# Substitutions in a nanobody designed against a Pseudomonas head-tail joining protein

The target is a head-tail joining protein from Pseudomonas.

Target sequence: MALDFNSLLHGPVARIFGEQGQGAKALPLYTPPGGAAFEVDGVFDSAYVSLELLDGTTSSTLENTFGAALSAFQVKPVQNGMITIPRLGNTYYVRDVQPDGHGWVLLKLIKK

Starting nanobody, numbered sequentially along the chain: EVQLVESGGGLVQAGGSLRLSCVASGITISDSIGAWYRQPPGNERDWVATITSNIKQYADSVKGRFTVSRDNAKNTLYLQMNSLEPEDTATYYCWDSNSVIWGQGTLVTVSS

This is the structural model for those sequences.
Amino acid sequence: MALDFNSLLHGPVARIFGEQGQGAKALPLYTPPGGAAFEVDGVFDSAYVSLELLDGTTSSTLENTFGAALSAFQVKPVQNGMITIPRLGNTYYVRDVQPDGHGWVLLKLIKK
Amino acid sequence: EVQLVESGGGLVQAGGSLRLSCVASGITISDSIGAWYRQPPGNERDWVATITSNIKQYADSVKGRFTVSRDNAKNTLYLQMNSLEPEDTATYYCWDSNSVIWGQGTLVTVSS
């Protein structure tokens, strides 16, 4: 018997912790470069992360990310695609695409 | 200079209708994601509706009463509001994914 990570882990995570699960009524939109937007739910996060500089001091930078099941995307997400979060009224460019190898993908974002 | 200019608000009795307009300049809205938000007095800004080239989304509270549309030749986004209720009283703002700014908004007051 093979476990299906989408049905056991990624689906419930997107439903509970995604934009709809946080009380938002609007699904996020992914817009492929040159293509039409489509709905995709996922977990948006905006948090400061610490970086260690060469002189041993630390600096904080704002990291915006969007995590979702790869299966939620009608086409594979790529750099320079866009994520729109209606709750925030913001659109972001995808800077980096980081799949976890188990059906989840983390998109690193830059605000447009 | 990018501008979004909302108009069409006013005082209307419950059950009435208004059509809001948002004229964009300095950006093109034909292939973007457009949206309407509203801020009721003393409350946070709430999402109302979204339009893309192939999708229209509506908040549950307005579904069936409001219709979002746009005229690409006029670079204008519209919100048709029917069967208005006192709870729809708010300042309405348009939003576009190619804009980094909000407009001034247009006030809609619905009296009982």

All structures and outcomes here are computed predictions, and none has been confirmed by experiment.

## Round 1: I to N at 33, S to M at 53

I to N at position 33 with S to M at position 53 is predicted to be severely damaging relative to the starting design, which remains the incumbent. The binder's I33, in CDR1, rests against target L29 and T84, whereas S53 in CDR2 only grazes target A36. The variant has no reliable pose, so its contacts are unknown. Polar asparagine may be a poor partner for the target's leucine, although the methionine could also contribute.

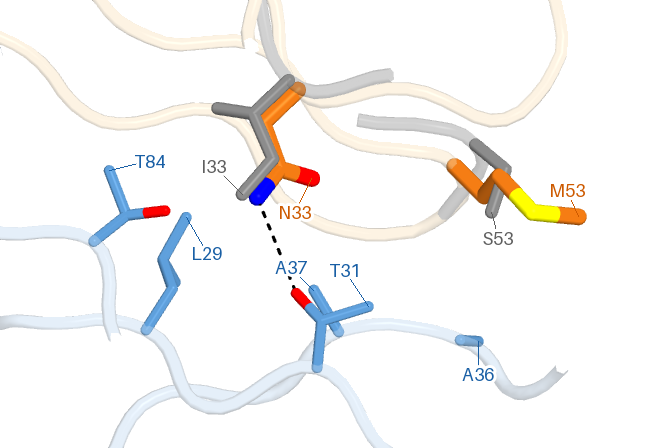
I to N at position 33 and S to M at position 53, with old side chains gray, new ones orange, and target L29, A36 and T84 among the residues in blue. In every panel, a dashed line is a polar contact in that particular model; the description keeps to bonds found in a majority of the models.

## Round 2: T to I at 50, I to V at 55, S to F at 97

Combining T to I at position 50, I to V at position 55 and S to F at position 97 is predicted to be highly damaging. In the incumbent's CDR2, T50 lightly touches target L29 and I55 lies against target F38. In CDR3, S97 makes a backbone hydrogen bond to target K112. The variant cannot be placed with confidence, leaving lost packing at 55 and added bulk at 97 as possible causes.

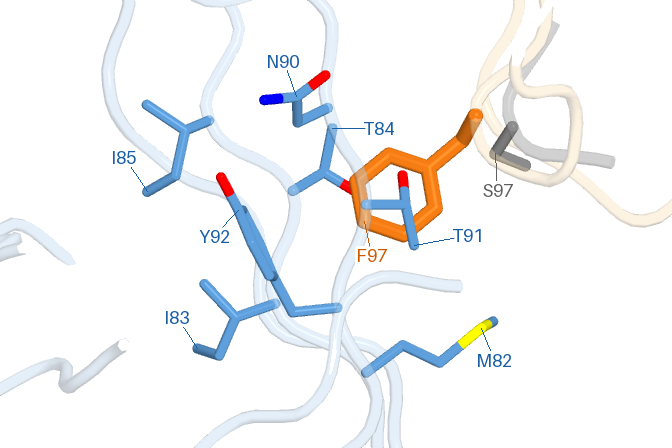
S to F at position 97, overlaid on the incumbent's pose near target M82, T84 and T91.

## Round 3: T to V at 50, S to F at 97

T to V at position 50 with S to F at position 97 is also predicted to be severely damaging. No dependable pose emerges, even with the binder's I55 intact. Valine is about the size of the threonine beside target L29, so suspicion falls on the much larger phenylalanine, though loss of the threonine hydroxyl cannot be excluded.

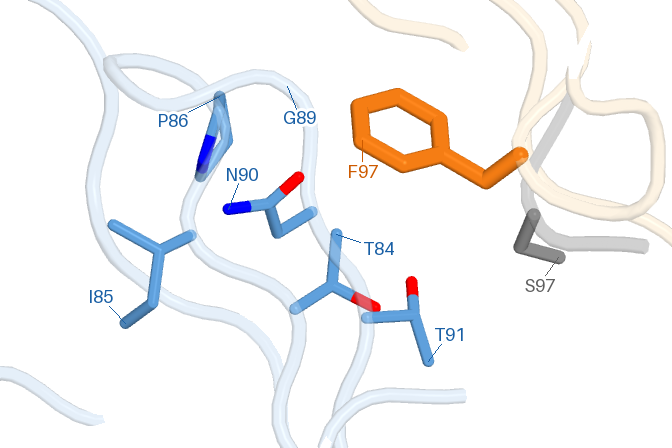
S to F at position 97, with target T84, P86, G89 and T91.

## Round 4: I to K at 33, Q to L at 57

Pairing I to K at position 33 with Q to L at position 57 is predicted to be strongly damaging. The incumbent's Q57 hydrogen-bonds to target E39 and the backbone of target L27, which a leucine side chain cannot do. Lysine, meanwhile, would bring a charge against nonpolar target L29. Both explanations are inferences, since the variant's placement is uncertain.

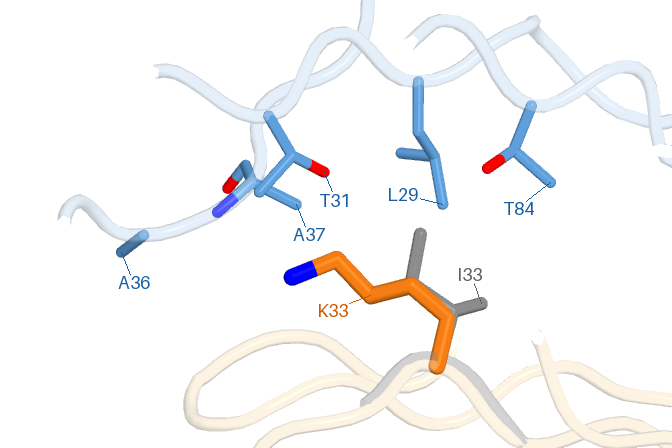
I to K at position 33, superimposed on the incumbent's pose beside target L29 and T84.

## Round 5: S to W at 53, S to H at 97

S to W at position 53 and S to H at position 97 are together predicted to be very damaging. Rings replace two small binder residues, one bordering target A36 and the other bonded to target K112. Crowding is plausible, but there is no trustworthy pose to show it.

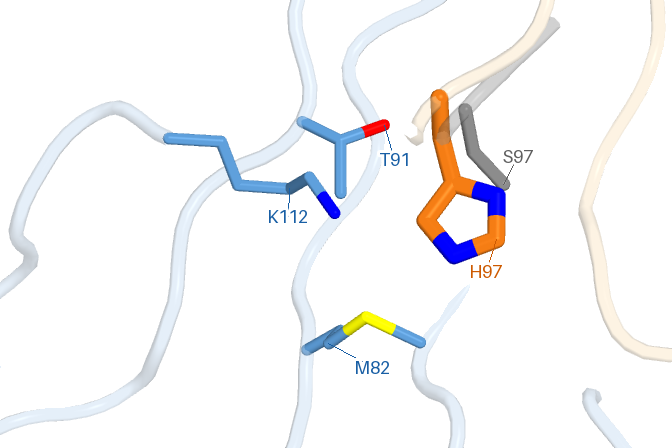
S to H at position 97, with target M82, T91 and K112.

## Round 6: I to V at 33, I to T at 55, N to F at 98

The set of I to V at position 33, I to T at position 55 and N to F at position 98 is predicted to be tolerated, with essentially no net change, so the incumbent stays. The binder's V33 preserves the packing against target L29 and T84, suggesting that a smaller branched hydrocarbon suffices. Its T55 leaves target F38 to touch and hydrogen-bond with E39.

Where N98 hydrogen-bonds to target K112, F98 makes a backbone bond and adds packing against target T31 and M82. The binder's D31 also gains contacts with target G35, A36 and A37, while S97 loses its bond to K112. These gains and losses appear to cancel.

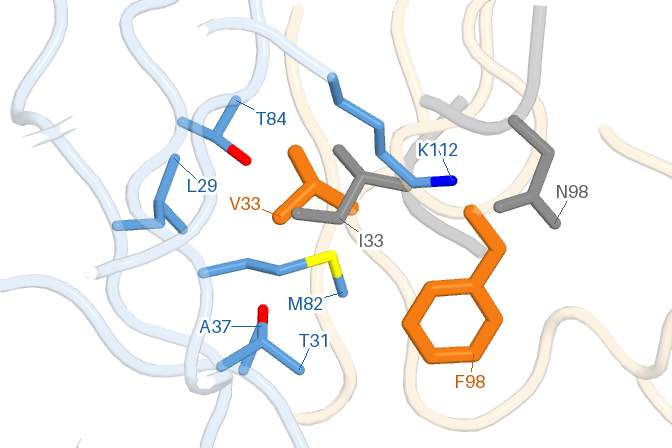
I to V at position 33 and N to F at position 98, with target L29, T31, M82, T84 and K112.

## Round 7: Q to R at 57, N to D at 98

Q to R at position 57 with N to D at position 98 is predicted to be advantageous, and the variant becomes the incumbent. The binder's R57 exchanges glutamine's hydrogen bonds for packing and a salt bridge with target E39, and D98 turns the hydrogen bond to target K112 into a salt bridge. Matching opposite charges probably outweighs the loss of packing between binder I55 and target F38, although neither substitution can be credited alone.

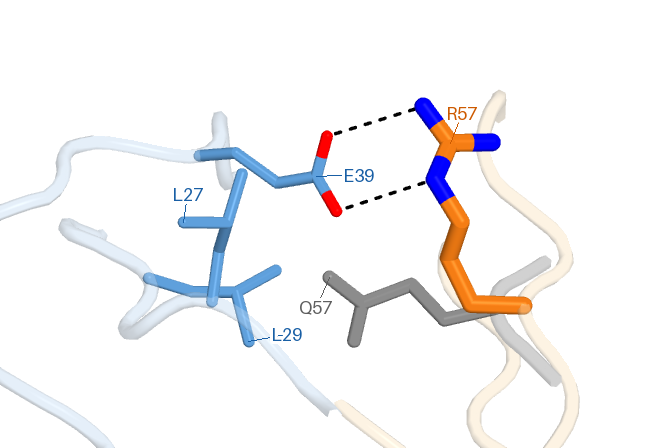
Q to R at position 57, with target L27, L29 and E39.

## Round 8: I to S at 33, T to G at 52

Against the new incumbent, I to S at position 33 with T to G at position 52 is predicted to be severely damaging. The binder's I33 covers target L29, A37 and T84, and T52 brushes the first two. Shrinking both side chains would plausibly uncover this largely nonpolar patch, though the variant yields no reliable structure of the complex.

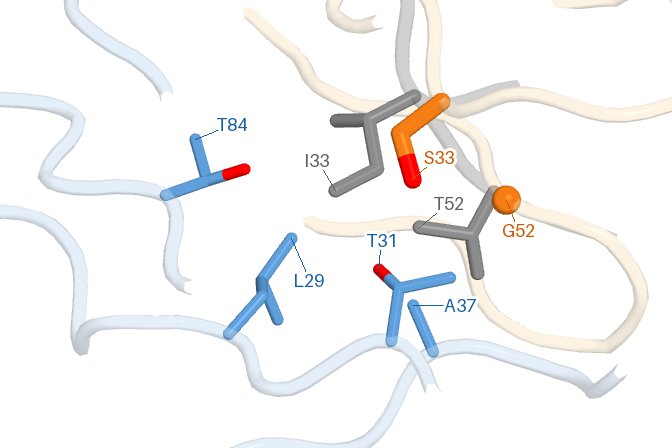
I to S at position 33 and T to G at position 52, with target L29, A37 and T84.

## Round 9: G to L at 34, S to G at 97

G to L at position 34 and S to G at position 97 are jointly predicted to be advantageous, and both are carried forward. The incumbent's S97 only skims target T84, T91 and K112, whereas G97 forms a backbone hydrogen bond to T91. Target K112 also gains a backbone bond with binder D98 and packing from V100. Glycine may let CDR3 settle closer to the target's strand. Position 34 makes no steady target contact before or after, so any contribution is presumably indirect.

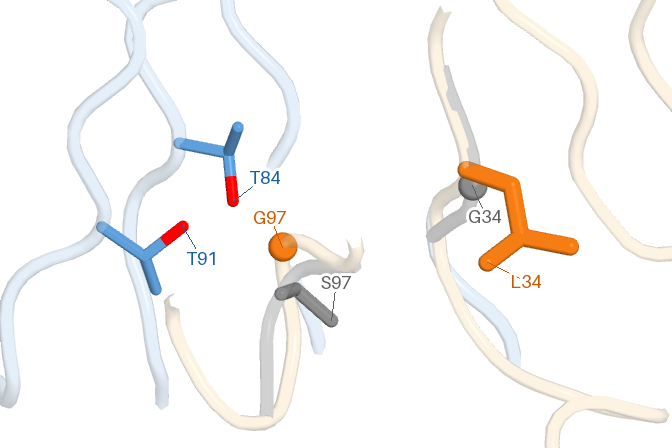
S to G at position 97 and G to L at position 34, with target T84 and T91.

## Round 10: T to S at 28, K to L at 56, D to L at 98

Introducing T to S at position 28, K to L at position 56 and D to L at position 98 is predicted to be advantageous, and all three enter the incumbent. By this stage the binder's D98 holds target K112 through a backbone hydrogen bond. L98 keeps that bond and adds packing against target M82, a natural hydrophobic partner. Binder I55 regains target F38, and R57 gains packing against target E39. Positions 28 and 56 have no persistent target contact in either design, so their share is unclear.

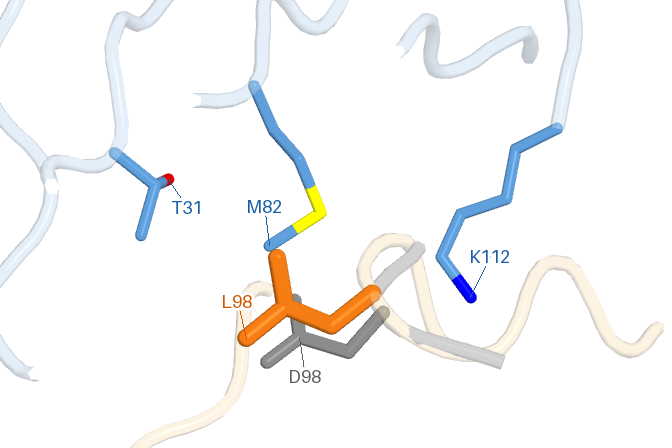
D to L at position 98, with target T31, M82 and K112.

## Round 11: G to N at 97, L to A at 98

G to N at position 97 with L to A at position 98 is predicted to be strongly damaging. The binder's N97 loses the backbone bond to target T91 and makes only glancing contacts. Its A98 retains the backbone bond to target K112 but no longer reaches M82. Either loss could account for the decline.

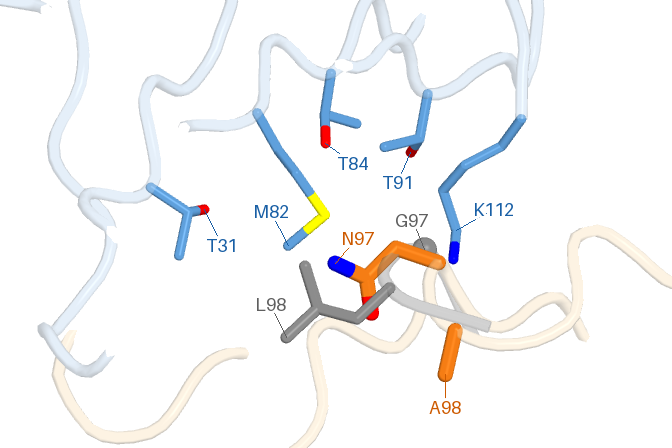
G to N at position 97 and L to A at position 98, with target M82, T91 and K112.

## Round 12: N to D at 54, R to E at 57, V to Q at 100

Together, N to D at position 54, R to E at position 57 and V to Q at position 100 are predicted to be highly damaging. The incumbent's N54 grazes target A37, R57 pairs with target E39, and V100 leans on target K112. The variant has no credible pose, but glutamate at 57 would be expected to repel E39, with the new aspartate adding more negative charge to CDR2.

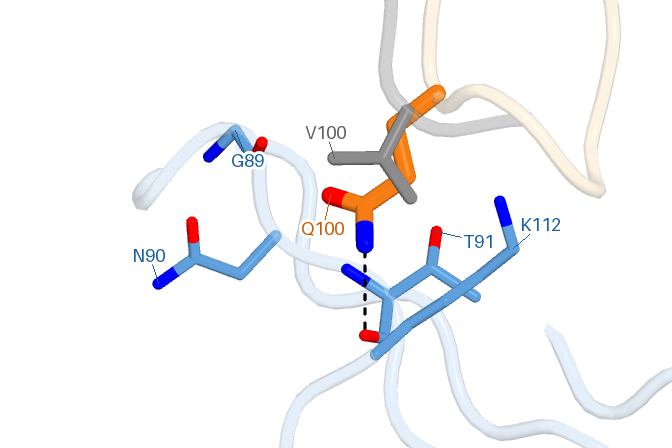
V to Q at position 100, with target N90, T91 and K112.

## Round 13: S to A at 53, R to Y at 57, G to E at 97

The combination of S to A at position 53, R to Y at position 57 and G to E at position 97 is predicted to be severely damaging. The binder's S53 has little contact to lose. Tyrosine, however, cannot reproduce the salt bridge to target E39, and glutamate may obstruct the backbone's approach to target T91. The predicted complex is too uncertain to confirm either idea.

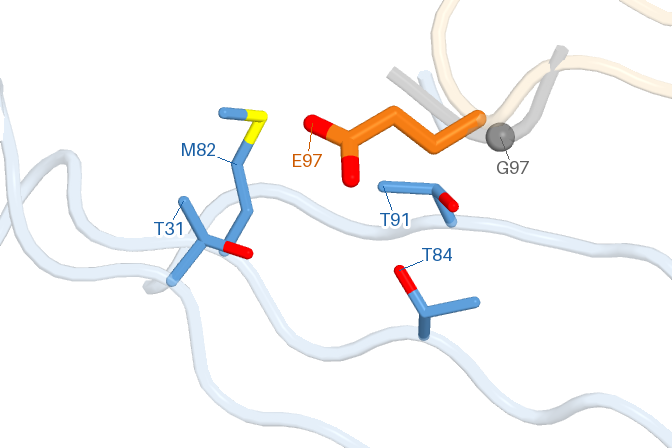
G to E at position 97, overlaid on the incumbent's pose near target M82, T84 and T91.

## Round 14: G to F at 97, S to R at 99

G to F at position 97 with S to R at position 99 is predicted to be very damaging. The binder's F97 keeps the backbone bond to target T91 and packs against T84, P86, G89 and N90. Yet binder Y37 loses its packing with P86, and W95 loses T84 and N90, suggesting that the new ring competes for surface already in use. R99 has no steady contact, where serine lightly touches target K112.

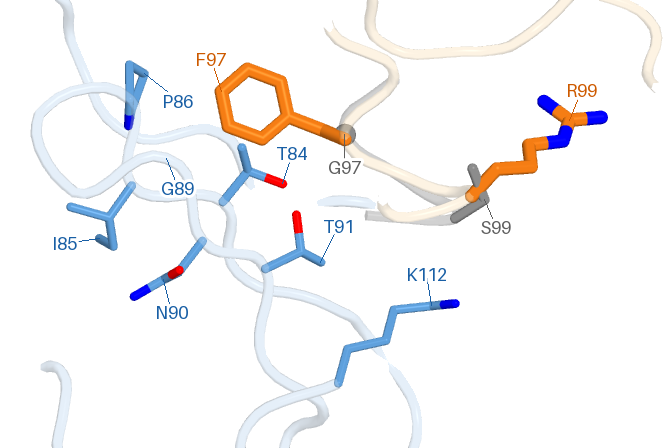
G to F at position 97 and S to R at position 99, with target T84, P86, N90 and K112.

## Round 15: N to L at 54, W to T at 95

Making N to L at position 54 alongside W to T at position 95 is predicted to be strongly damaging. The binder's W95 spans target T84, G89 and N90, an area threonine is unlikely to cover. Because N54 scarcely meets target A37, losing the tryptophan is the likelier cause, although the variant cannot be reliably positioned.

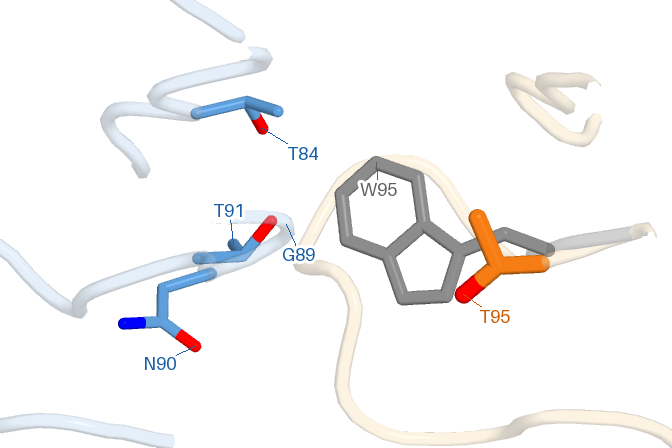
W to T at position 95, superimposed on the incumbent's pose beside target T84, G89 and N90.

## Round 16: I to D at 55, S to W at 99

I to D at position 55 with S to W at position 99 is predicted to be highly damaging. The incumbent's I55 lies against target F38 and E39. Unlike the neutral threonine of round 6, aspartate could repel E39, while tryptophan adds bulk near target K112. No dependable pose distinguishes these possibilities.

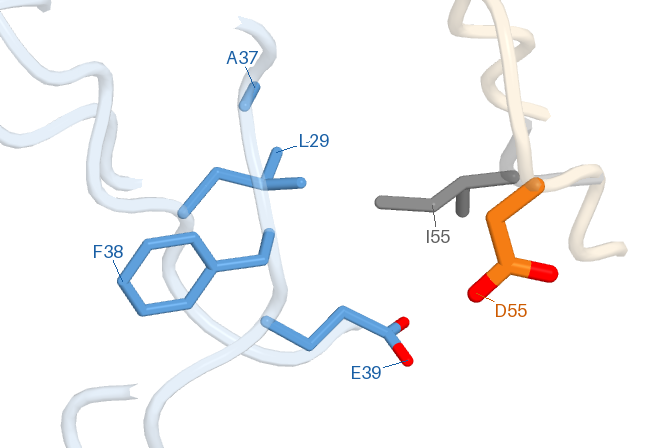
I to D at position 55, overlaid on the incumbent's pose near target F38 and E39.

## Round 17: I to M at 33, V to W at 100

I to M at position 33 and V to W at position 100 are together predicted to be severely damaging. The binding arrangement is unresolved, but both positions stay hydrophobic, which points to shape. Methionine may fit target L29, A37 and T84 less well than a branched residue, and tryptophan may be too large where valine meets target K112.

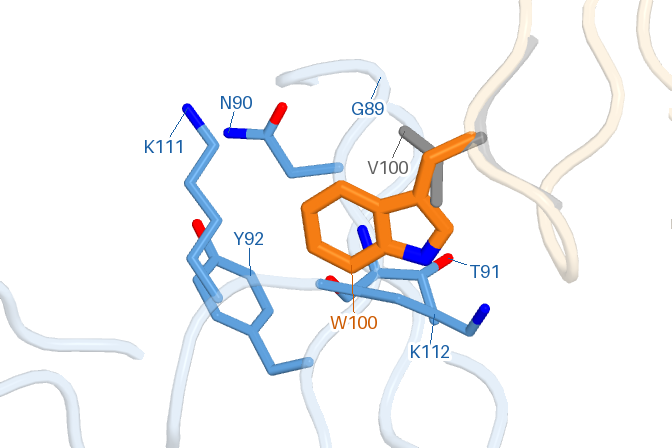
V to W at position 100, superimposed on the incumbent's pose beside target T91, Y92 and K112.

## The resulting design

The best design overall is the incumbent from round 10, predicted to be greatly advantageous relative to the start. Its new residues are S28, L34, L56, R57, G97 and L98.

Final sequence: EVQLVESGGGLVQAGGSLRLSCVASGISISDSILAWYRQPPGNERDWVATITSNILRYADSVKGRFTVSRDNAKNTLYLQMNSLEPEDTATYYCWDGLSVIWGQGTLVTVSS

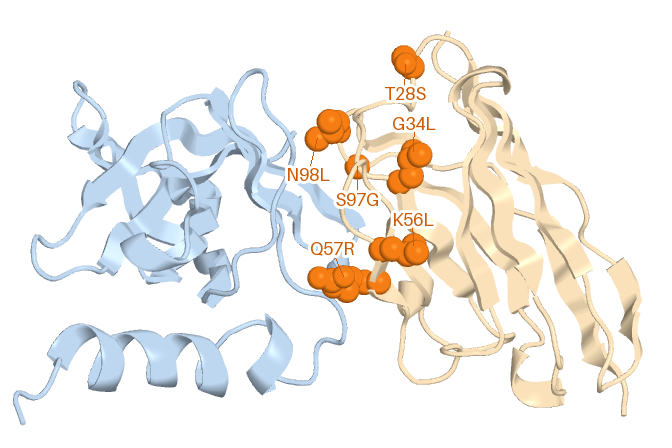
The final complex, with the target pale blue, the binder pale orange and the side chains that differ from the start as orange spheres.

## What this target wants from a binder

The final interface is confidently modelled, but because substitutions always come in groups, preferences at single positions remain inferences. The predictions favor a compact, branched hydrophobic residue at binder position 33, against target L29, A37 and T84. In CDR2 they favor isoleucine at 55 beside target F38, with threonine apparently tolerated, and positively charged arginine at 57 opposite target E39.

In CDR3 they favor a broad aromatic at 95 over target T84, G89 and N90, and glycine at 97 for a backbone bond to target T91. Position 98 suits a hydrophobic side chain long enough to reach target M82, and 100 a small one against target K112. The framework also contributes, though it is never varied: Y37 meets target P86, W47 meets target K25 and A26, and W102 meets target G89.

The predictions disfavor polar, charged or long unbranched residues at 33, acidic residues facing target E39, a small replacement for W95, and anything larger than serine at 97. Added packing appears most useful where it reaches free target surface without displacing existing contacts.